# Fitting a helical minibinder to CheW

The target is CheW, a bacterial chemotaxis coupling protein, here from Caldalkalibacillus, and the binder is a helical protein of 63 residues.

Target sequence: MMANSKLESHKIVAFRLGTEEYGVPIGQVVSIERMQKPTKIPKVPKHIRGVLNIRQQVIPIADLRTYLLEAECTDEDDTRIIVIDVDGRSMGLVVDEAKDVLDIDPDQVQQVDLHGAASESVLGIAKVDERLIILLNMSKLLNELDPSGILQEIQHMAQLEQQDGEEAGPAEADGEGADEKVSQAAEDGLAK

Starting design: PSEEEKEYKLQVLIFYIYMLFVYYKPRGDIEKFYKKVQRLMEKHPEFKDELMKEYDKLMEKLQ

A model of the two together, with the target as the first chain:
């Protein structure tokens, strides 16, 4: 069925960072999880909390409070991880609170003139009743959170590892295991 | 290779070790984690000490 694709773009998941509300298209949200302690990875930007295994997938975890607000952050009972996927790129976003699903009238979205590093991920501001919701471009946000693409490569490596772990189909064991591809990617990464 | 190239390569290999740990620990397959890290150190002897240090840190978390 060729359903109304605009209806999907009109629904967002609202979440809170500090005193402000933000929105992400519902079609890009995989799950909303309780806060868990990520395994820290050395030598990453401070907004990268580490990695978690969520629903059998290795997901990098970025703290939006640290990135967008530059704030020292504590995890509270309402702290959530919003797992998003944009074109096969997954990331868990730590937020102060995950709120409700809202319908956004695109005619009520005020575009904002965005010149600056943090501004390129902001699409505009929607007003829903008396709430002001800052709409984010998740593709641009993910690029800002992982500019080298290294966290995306780690997700790809985890997918290859899943194939490698099935001995009944040993093609990767003979020719290309995940460790071979990681070694090649490490050598190729600086050429880009 | 430049110092930046070496640092990038090491960072990718360390991330891979951490990915392996997060992947295999909940599956209860720590022997595969060990085997894959051992192979990685053999393929990259120039980084063996650094990789082993990170491996040891992760194995301590199993205690």
């Amino acid at each position: 069925m060729m359903a109304n694709s605009k209806l999907e773009s009109h629904k967002i998941v609202a979440f809170r960072l500090g005193t402000e509300e933000y929105g992400v298209p519902i079609g890009q949200v995989v799950s909303i999880e309780r806060m868990q302690k990520p395994t820290k990875i050395p030598k990453v930007p401070k907004h990268i909390r580490g990695v978690l295994n969520i629903r059998q997938q290795v997901i990098p975890i970025a703290d939006l409070r640290t990135y967008l607000l530059e704030a020292e952050c504590t995890d509270e009972d309402d702290t959530r991880i919003i797992v998003i996927d944009v074109d096969g790129r997954s990331m868990g976003l730590v937020v102060d609170e995950a709120k409700d699903v809202l319908d956004i009238d695109p005619d009520q979205v005020q575009q904002v003139d965005l010149h600056g590093a943090a501004s390129e991920s902001v699409l505009g501001i929607a007003k829903v009743d008396e709430r002001l919701i800052i709409l984010l471009n998740m593709s641009k946000l993910l690029n800002e959170l992982d500019p080298s693409g290294i966290l995306q490569e780690i997700q790809h490596m985890a997918q290859l590892e899943q194939q490698d772990g099935e001995e009944a189909g040993p093609a990767e064991a003979d020719g290309e295991g995940a460790d071979e591809k990681v070694s090649q990617a490490a050598e190729d990464g600086l050429a880009k | 290779p430049s110092e930046e190239e070496k640092e990038y390569k090491l960072q990718v290999l360390i991330f891979y070790i951490y990915m392996l740990f997060v992947y295999y620990k909940p599956r209860g397959d720590i022997e595969k984690f060990y085997k894959k890290v051992q192979r990685l150190m053999e393929k990259h002897p120039e980084f063996k000490d650094e990789l082993m240090k990170e491996y040891d840190k992760l194995m301590e978390k199993l205690q």

All structures and binding effects described here come from computation, not from measurement.

The starting design lays its first helix across the target. Binder Tyr18 rests on the target loop from Thr39 to Pro42, and binder Val22 reaches strand residues including Val51 and Val58. Binder Phe15 and Met19 both meet Ile154 on a target helix. From the binder's second helix, Lys36, Arg39 and Lys43 form salt bridges with acidic target residues. Each round mutates the best design so far and is judged against it.

## The middle of the first helix

Round 1 introduces V22A/K61D, and the predicted verdict is impaired binding. Binder Val22 packs against target Thr39, Val51, Leu52, Asn53 and Val58, whereas binder Lys61 only grazes target Thr39. The variant has no reliable pose. Alanine may leave the largely nonpolar patch underfilled, though the charge reversal could also contribute.

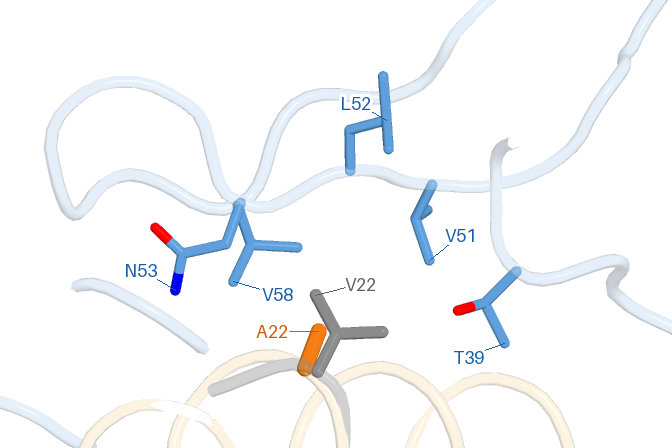
V22A on the earlier pose near target Thr39, Val51 and Val58, with the old side chain gray, the new one orange and target residues blue. These views use one predicted model apiece and draw its polar contacts as dashes; the text counts only contacts that most of the models share.

With Y18F/K32R installed in round 2, the design is expected to be an inferior binder. Binder Tyr18 lies along target Thr39 to Pro42, while binder Lys32 just brushes target Gly165. Phenylalanine keeps the ring and drops the hydroxyl, but with two mutations and no dependable pose, the hydroxyl's role stays uncertain.

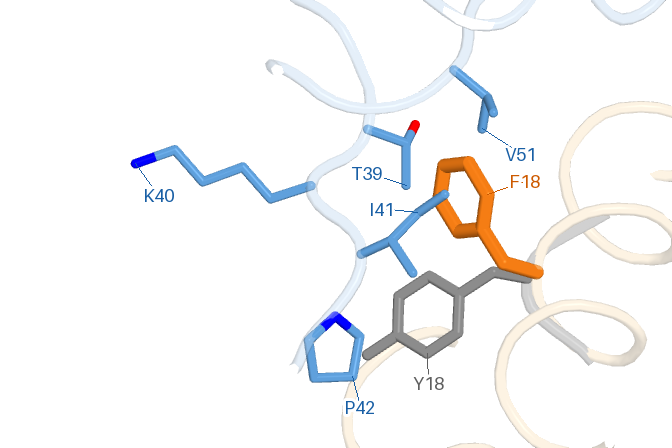
Y18F on the earlier pose, beside target Thr39 to Pro42 and Val51.

Round 3 tests M19Y/K43R, for a computed gain. Binder Tyr19 keeps methionine's contacts with target Val58, Ile154 and Ala158, but not Met157. Binder Arg43 gives up the lysine's salt bridge to target Glu180, and binder Tyr16 and Tyr23 lose hydrogen bonds to the target backbone. A rigid ring may suit the nonpolar site, although the contacts alone do not explain the gain. Both mutations are carried forward.

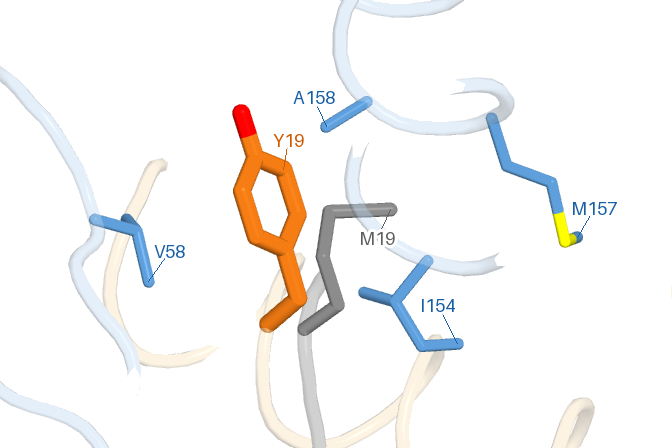
M19Y among target Val58, Ile154, Met157 and Ala158.

In round 4, Y23K presumably leaves binding on par with the best design so far. Binder Tyr23 packs on target Val58, while lysine only skims Asn53, Val58, Glu161 and Gln162 of the target. The ring seems dispensable, and the new charge forms no salt bridge. Tyr23 stays.

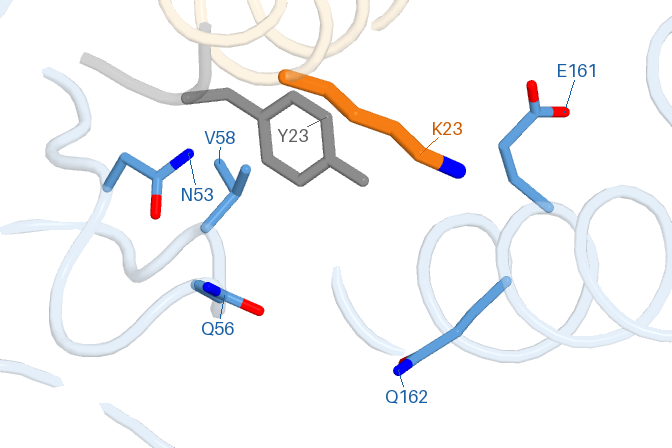
Y23K near target Asn53, Val58, Glu161 and Gln162.

The V12I variant of round 5 is predicted to perform worse. Binder Val12 packs on target Ile150, and isoleucine keeps that contact while adding target Ala186. The contacts do not account for the loss, which shows that touching more of the target need not help.

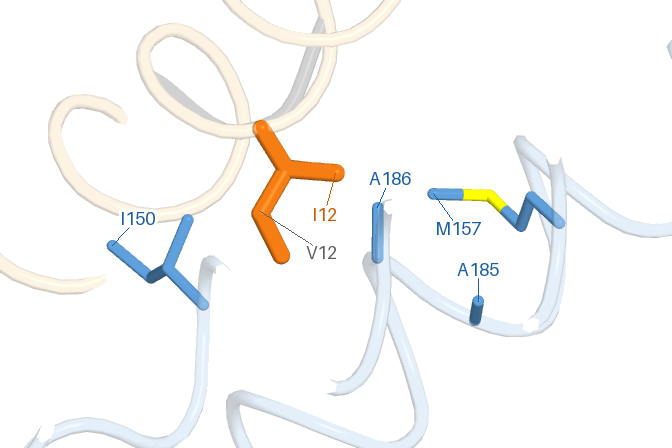
V12I near target Ile150 and Ala186, with the old binder laid onto the new pose.

When round 6 introduces F15G/D56N, the prediction is a large improvement. Binder Phe15 packs against target Ile41, Val44, Val51, Leu151 and Ile154, whereas glycine scarcely reaches Ile41 and Ile154. Binder position 56 has no lasting target contact before or after. The pose shifts, and binder Tyr16 gains packing on target Ala158. Removing the ring may let the helix settle more favorably, but neither mutation is tested alone. Both are kept.

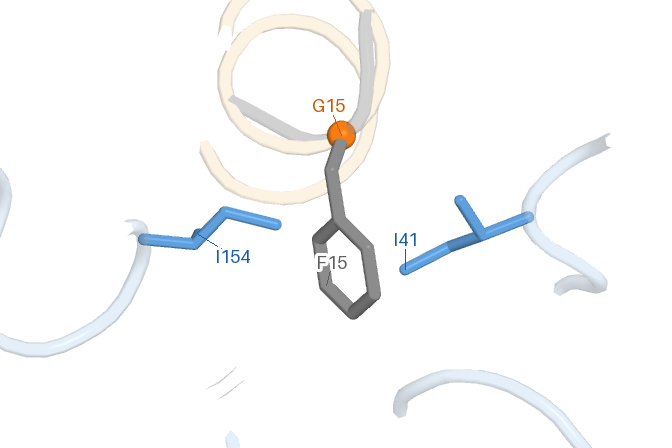
F15G beside target Ile41 and Ile154, with the old binder laid onto the new pose.

With G15Y/V22Y in place, round 7 gives a far inferior binder in the prediction, with no trustworthy pose. Binder Gly15 lies near target Ile41 and Ile154, and binder Val22 is already surrounded by target Thr39 and the strand residues. A large ring at either position could crowd the interface.

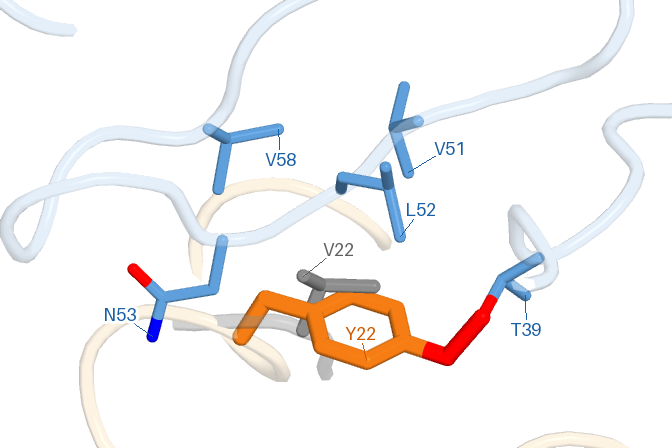
V22Y against target Thr39, Val51, Leu52, Asn53 and Val58.

Round 8 tries Y18M/K61S, for a computed loss. Binder Tyr18 packs along target Thr39 to Pro42, but methionine only grazes Thr39 and Lys40, and the pose moves. Binder Ser61 loses the lysine's faint touch on target Thr39. A flexible chain probably covers this loop less well than a flat ring.

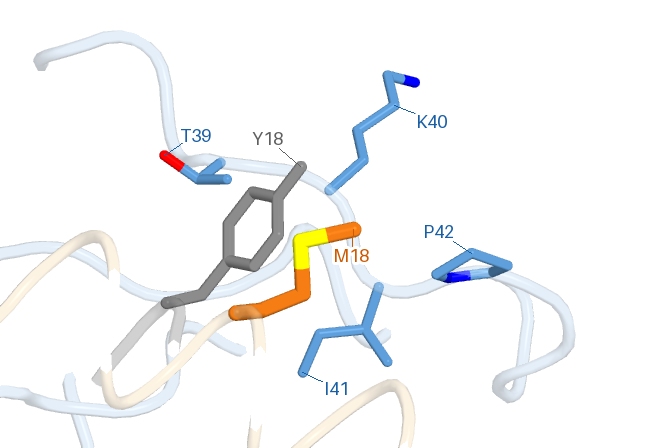
Y18M beside target Thr39, Lys40, Ile41 and Pro42.

## The second helix and target Glu161

In round 9, K36Q/V37L is expected to leave binding far weaker than in the best design so far. Binder Lys36 packs against target Glu161 and forms a salt bridge with it, while binder Val37 has no stable target contact. The variant cannot be placed reliably. Neutral glutamine cannot make the charge pair, a plausible cause, though leucine might also disturb the binder's fold.

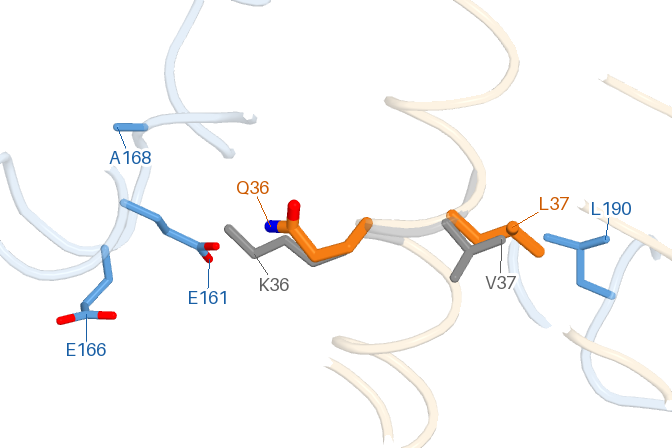
K36Q/V37L on the earlier pose, with target Glu161, Glu166, Ala168 and Leu190.

The K36L/Q38N variant of round 10 performs far worse in the model, again without a credible pose. Binder Gln38 makes no regular target contact, and leucine at binder position 36 offers target Glu161 neither charge nor hydrogen bonds. Two losses with different accompanying mutations point toward the lysine, without isolating it.

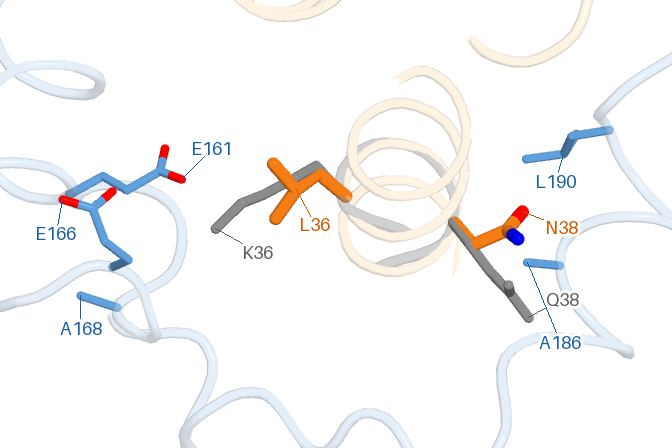
K36L/Q38N on the earlier pose, with target residues including Glu161 and Glu166.

## The first helix against the target's strands, loops and helix

If P26A is introduced, as in round 11, binding is predicted to improve. Binder Pro26 hardly touches target Asn53, whereas alanine packs against it. The pose adjusts, and the backbone of binder Val22 loses its hydrogen bond to that asparagine. Alanine restores the backbone NH that proline lacks, which may let the end of the helix sit more comfortably. The mutation is carried forward.

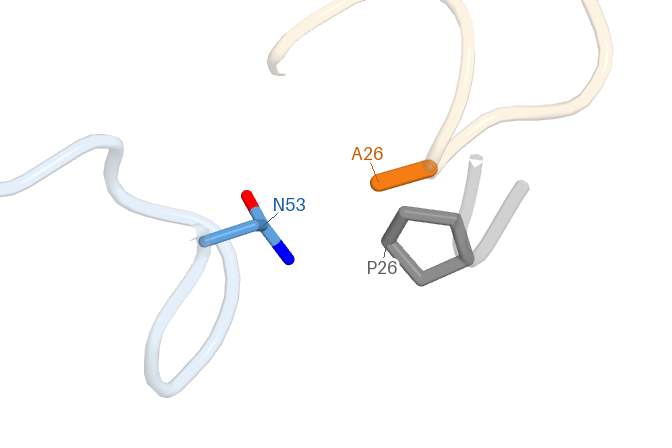
P26A next to target Asn53.

With Y18V/K36L installed in round 12, the design is modelled as a far inferior binder, and its pose is unresolved. Valine probably cannot span target Lys40, Ile41 and Pro42 as binder Tyr18 does, and leucine cannot replace the salt bridge from binder Lys36 to target Glu161. Either could be responsible.

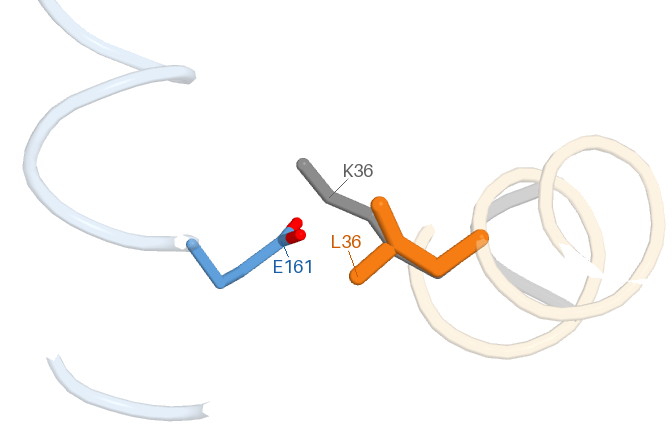
K36L on the earlier pose, beside target Glu161.

Round 13 tests L13Y/Y19H, and the computed verdict is a large loss. Binder Leu13 only brushes target Met157, while binder Tyr19 packs on target Val58, Ile154 and Ala158. No convincing pose emerges. The smaller, more polar histidine may suit that nonpolar patch poorly, although the added bulk at position 13 could matter too.

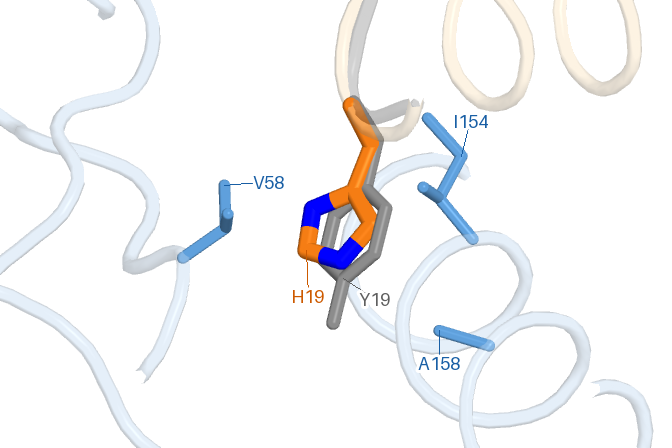
Y19H on the earlier pose, among target Val58, Ile154 and Ala158.

In round 14, Y8N/Y19W presumably makes binding far inferior to that of the best design so far. Binder Tyr8 hydrogen-bonds to the backbone of target Ser148 and Gly149 and packs on Ser148 and Ile150. Asparagine may be too short to do the same, and tryptophan too large for the site of binder Tyr19. With no dependable pose, both remain inferences.

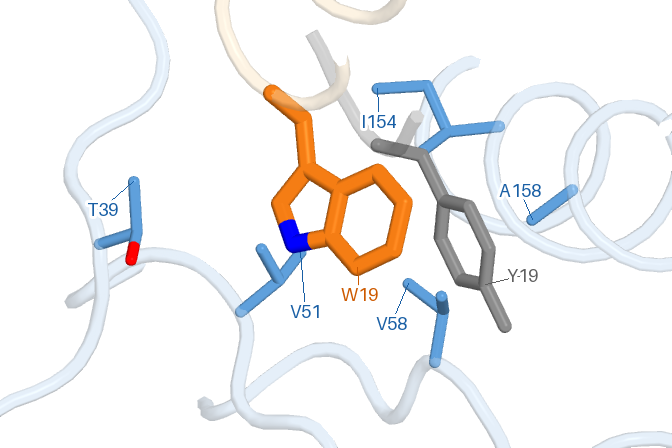
Y19W with target Thr39, Val51, Val58, Ile154 and Ala158.

The Y19F/R39Q variant of round 15 is predicted to perform far worse. Binder Phe19 keeps the tyrosine's packing partners and adds target Val51, while binder position 39 has no persistent contact either way. However, the pose shifts: binder Val22 leaves target Leu52, and binder Arg27 loses its hydrogen bond to the backbone of target Gln56. The hydroxyl may help position the ring, but removing the arginine's charge could also contribute.

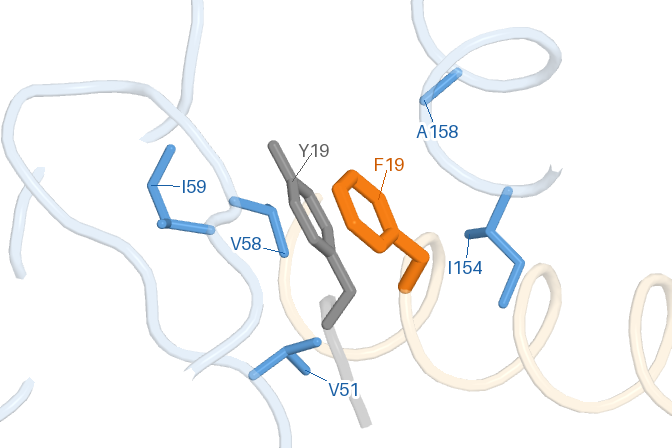
Y19F among target Val51, Val58, Ile59, Ile154 and Ala158.

When round 16 introduces Y18M alone, the prediction is a large impairment. Packing by binder Tyr18 on target Lys40, Ile41 and Pro42 gives way to glancing contacts with Thr39, Lys40 and Pro42, and the pose changes. This isolates position 18 and supports the idea that the loop favors tyrosine's broad, flat surface.

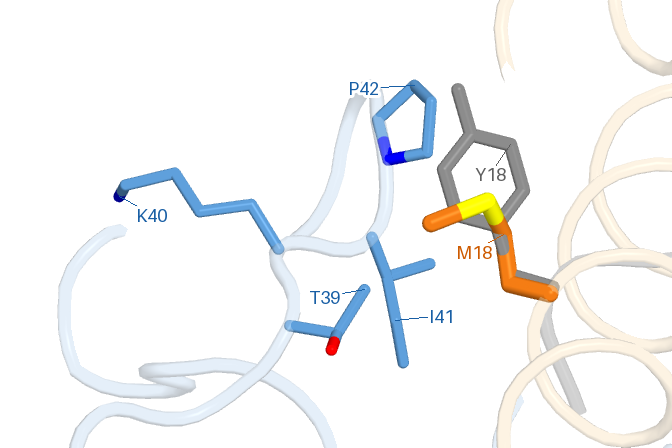
Y18M against the target segment from Thr39 to Pro42.

With G15A/Y18W in round 17, the design is expected to be an inferior binder. Binder Ala15, like glycine, makes only faint contacts, now including target Ile150. Binder Trp18 gains target Thr39 and keeps Lys40 and Pro42, but loses Ile41. As the pose shifts, binder Tyr16 picks up target Ile154, while binder Val22 stops packing on target Leu52 and Asn53. Extra bulk at either position may push the helix off its seat.

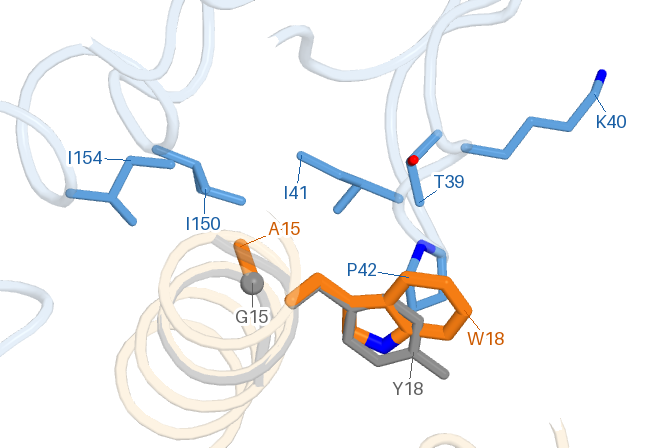
Y18W/G15A near target Thr39 to Pro42, Ile150 and Ile154, with the old binder laid onto the new pose.

Round 18 tries Q11E, and the computed verdict is neutral. Binder Gln11 packs on target Ile150, whereas glutamate packs on target Lys43 in a shifted pose, without a salt bridge. One contact apparently trades evenly for another, and Gln11 stays.

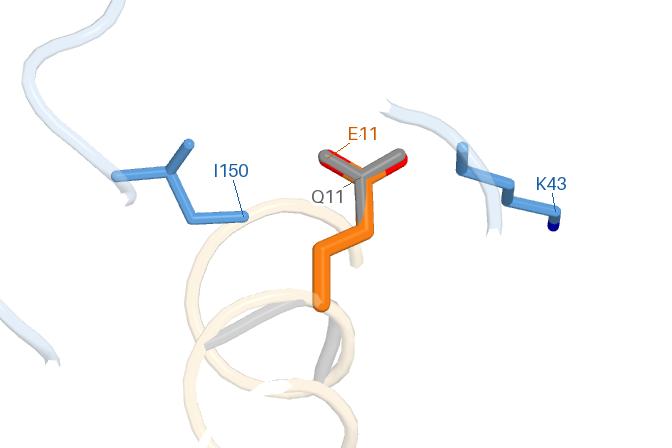
Q11E near target Lys43 and Ile150, with the old binder laid onto the new pose.

## What this target wants from a binder

The best design overall comes from round 11 and carries F15G/M19Y/P26A/K43R/D56N. It is predicted to bind far better than the start, with a confidently modelled interface.

Final design: PSEEEKEYKLQVLIGYIYYLFVYYKARGDIEKFYKKVQRLMERHPEFKDELMKEYNKLMEKLQ

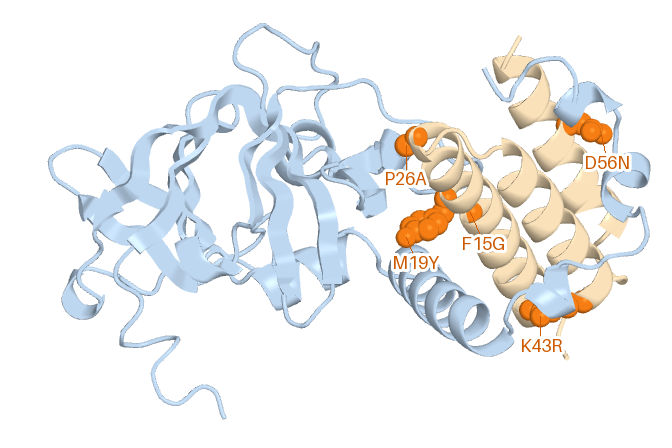
The final complex, with the target pale blue, the binder pale orange and side chains that differ from the start as orange spheres.

The predictions favor a first helix whose side chains match the space available. Binder Tyr18 covers the target loop at Lys40 to Pro42, binder Tyr19 sits against target Val58, Ile154 and Ala158, and compact binder Val22 meets the strands. Glycine at binder position 15 and alanine at 26 complete the favored pattern, along with valine over isoleucine at 12. Of these preferences, only those at 12, 18 and 26 have support from single mutations.

Around this core, the predictions favor keeping binder Lys36 paired with target Glu161, and binder Tyr8 hydrogen-bonded to the target backbone at Ser148 and Gly149. Binder Glu7, Tyr16 and Arg27 also make polar contacts, but are never varied. Binder positions 11 and 23 each tolerate the charged replacement tried.

The changes to avoid, on this computed evidence, are replacing Tyr18 or Tyr19, even with another aromatic residue, adding bulk at 15, resizing Val22 and neutralizing Lys36. Most of these warnings rest on paired mutations. Throughout, how the whole helix sits appears to matter more than how much any one side chain touches.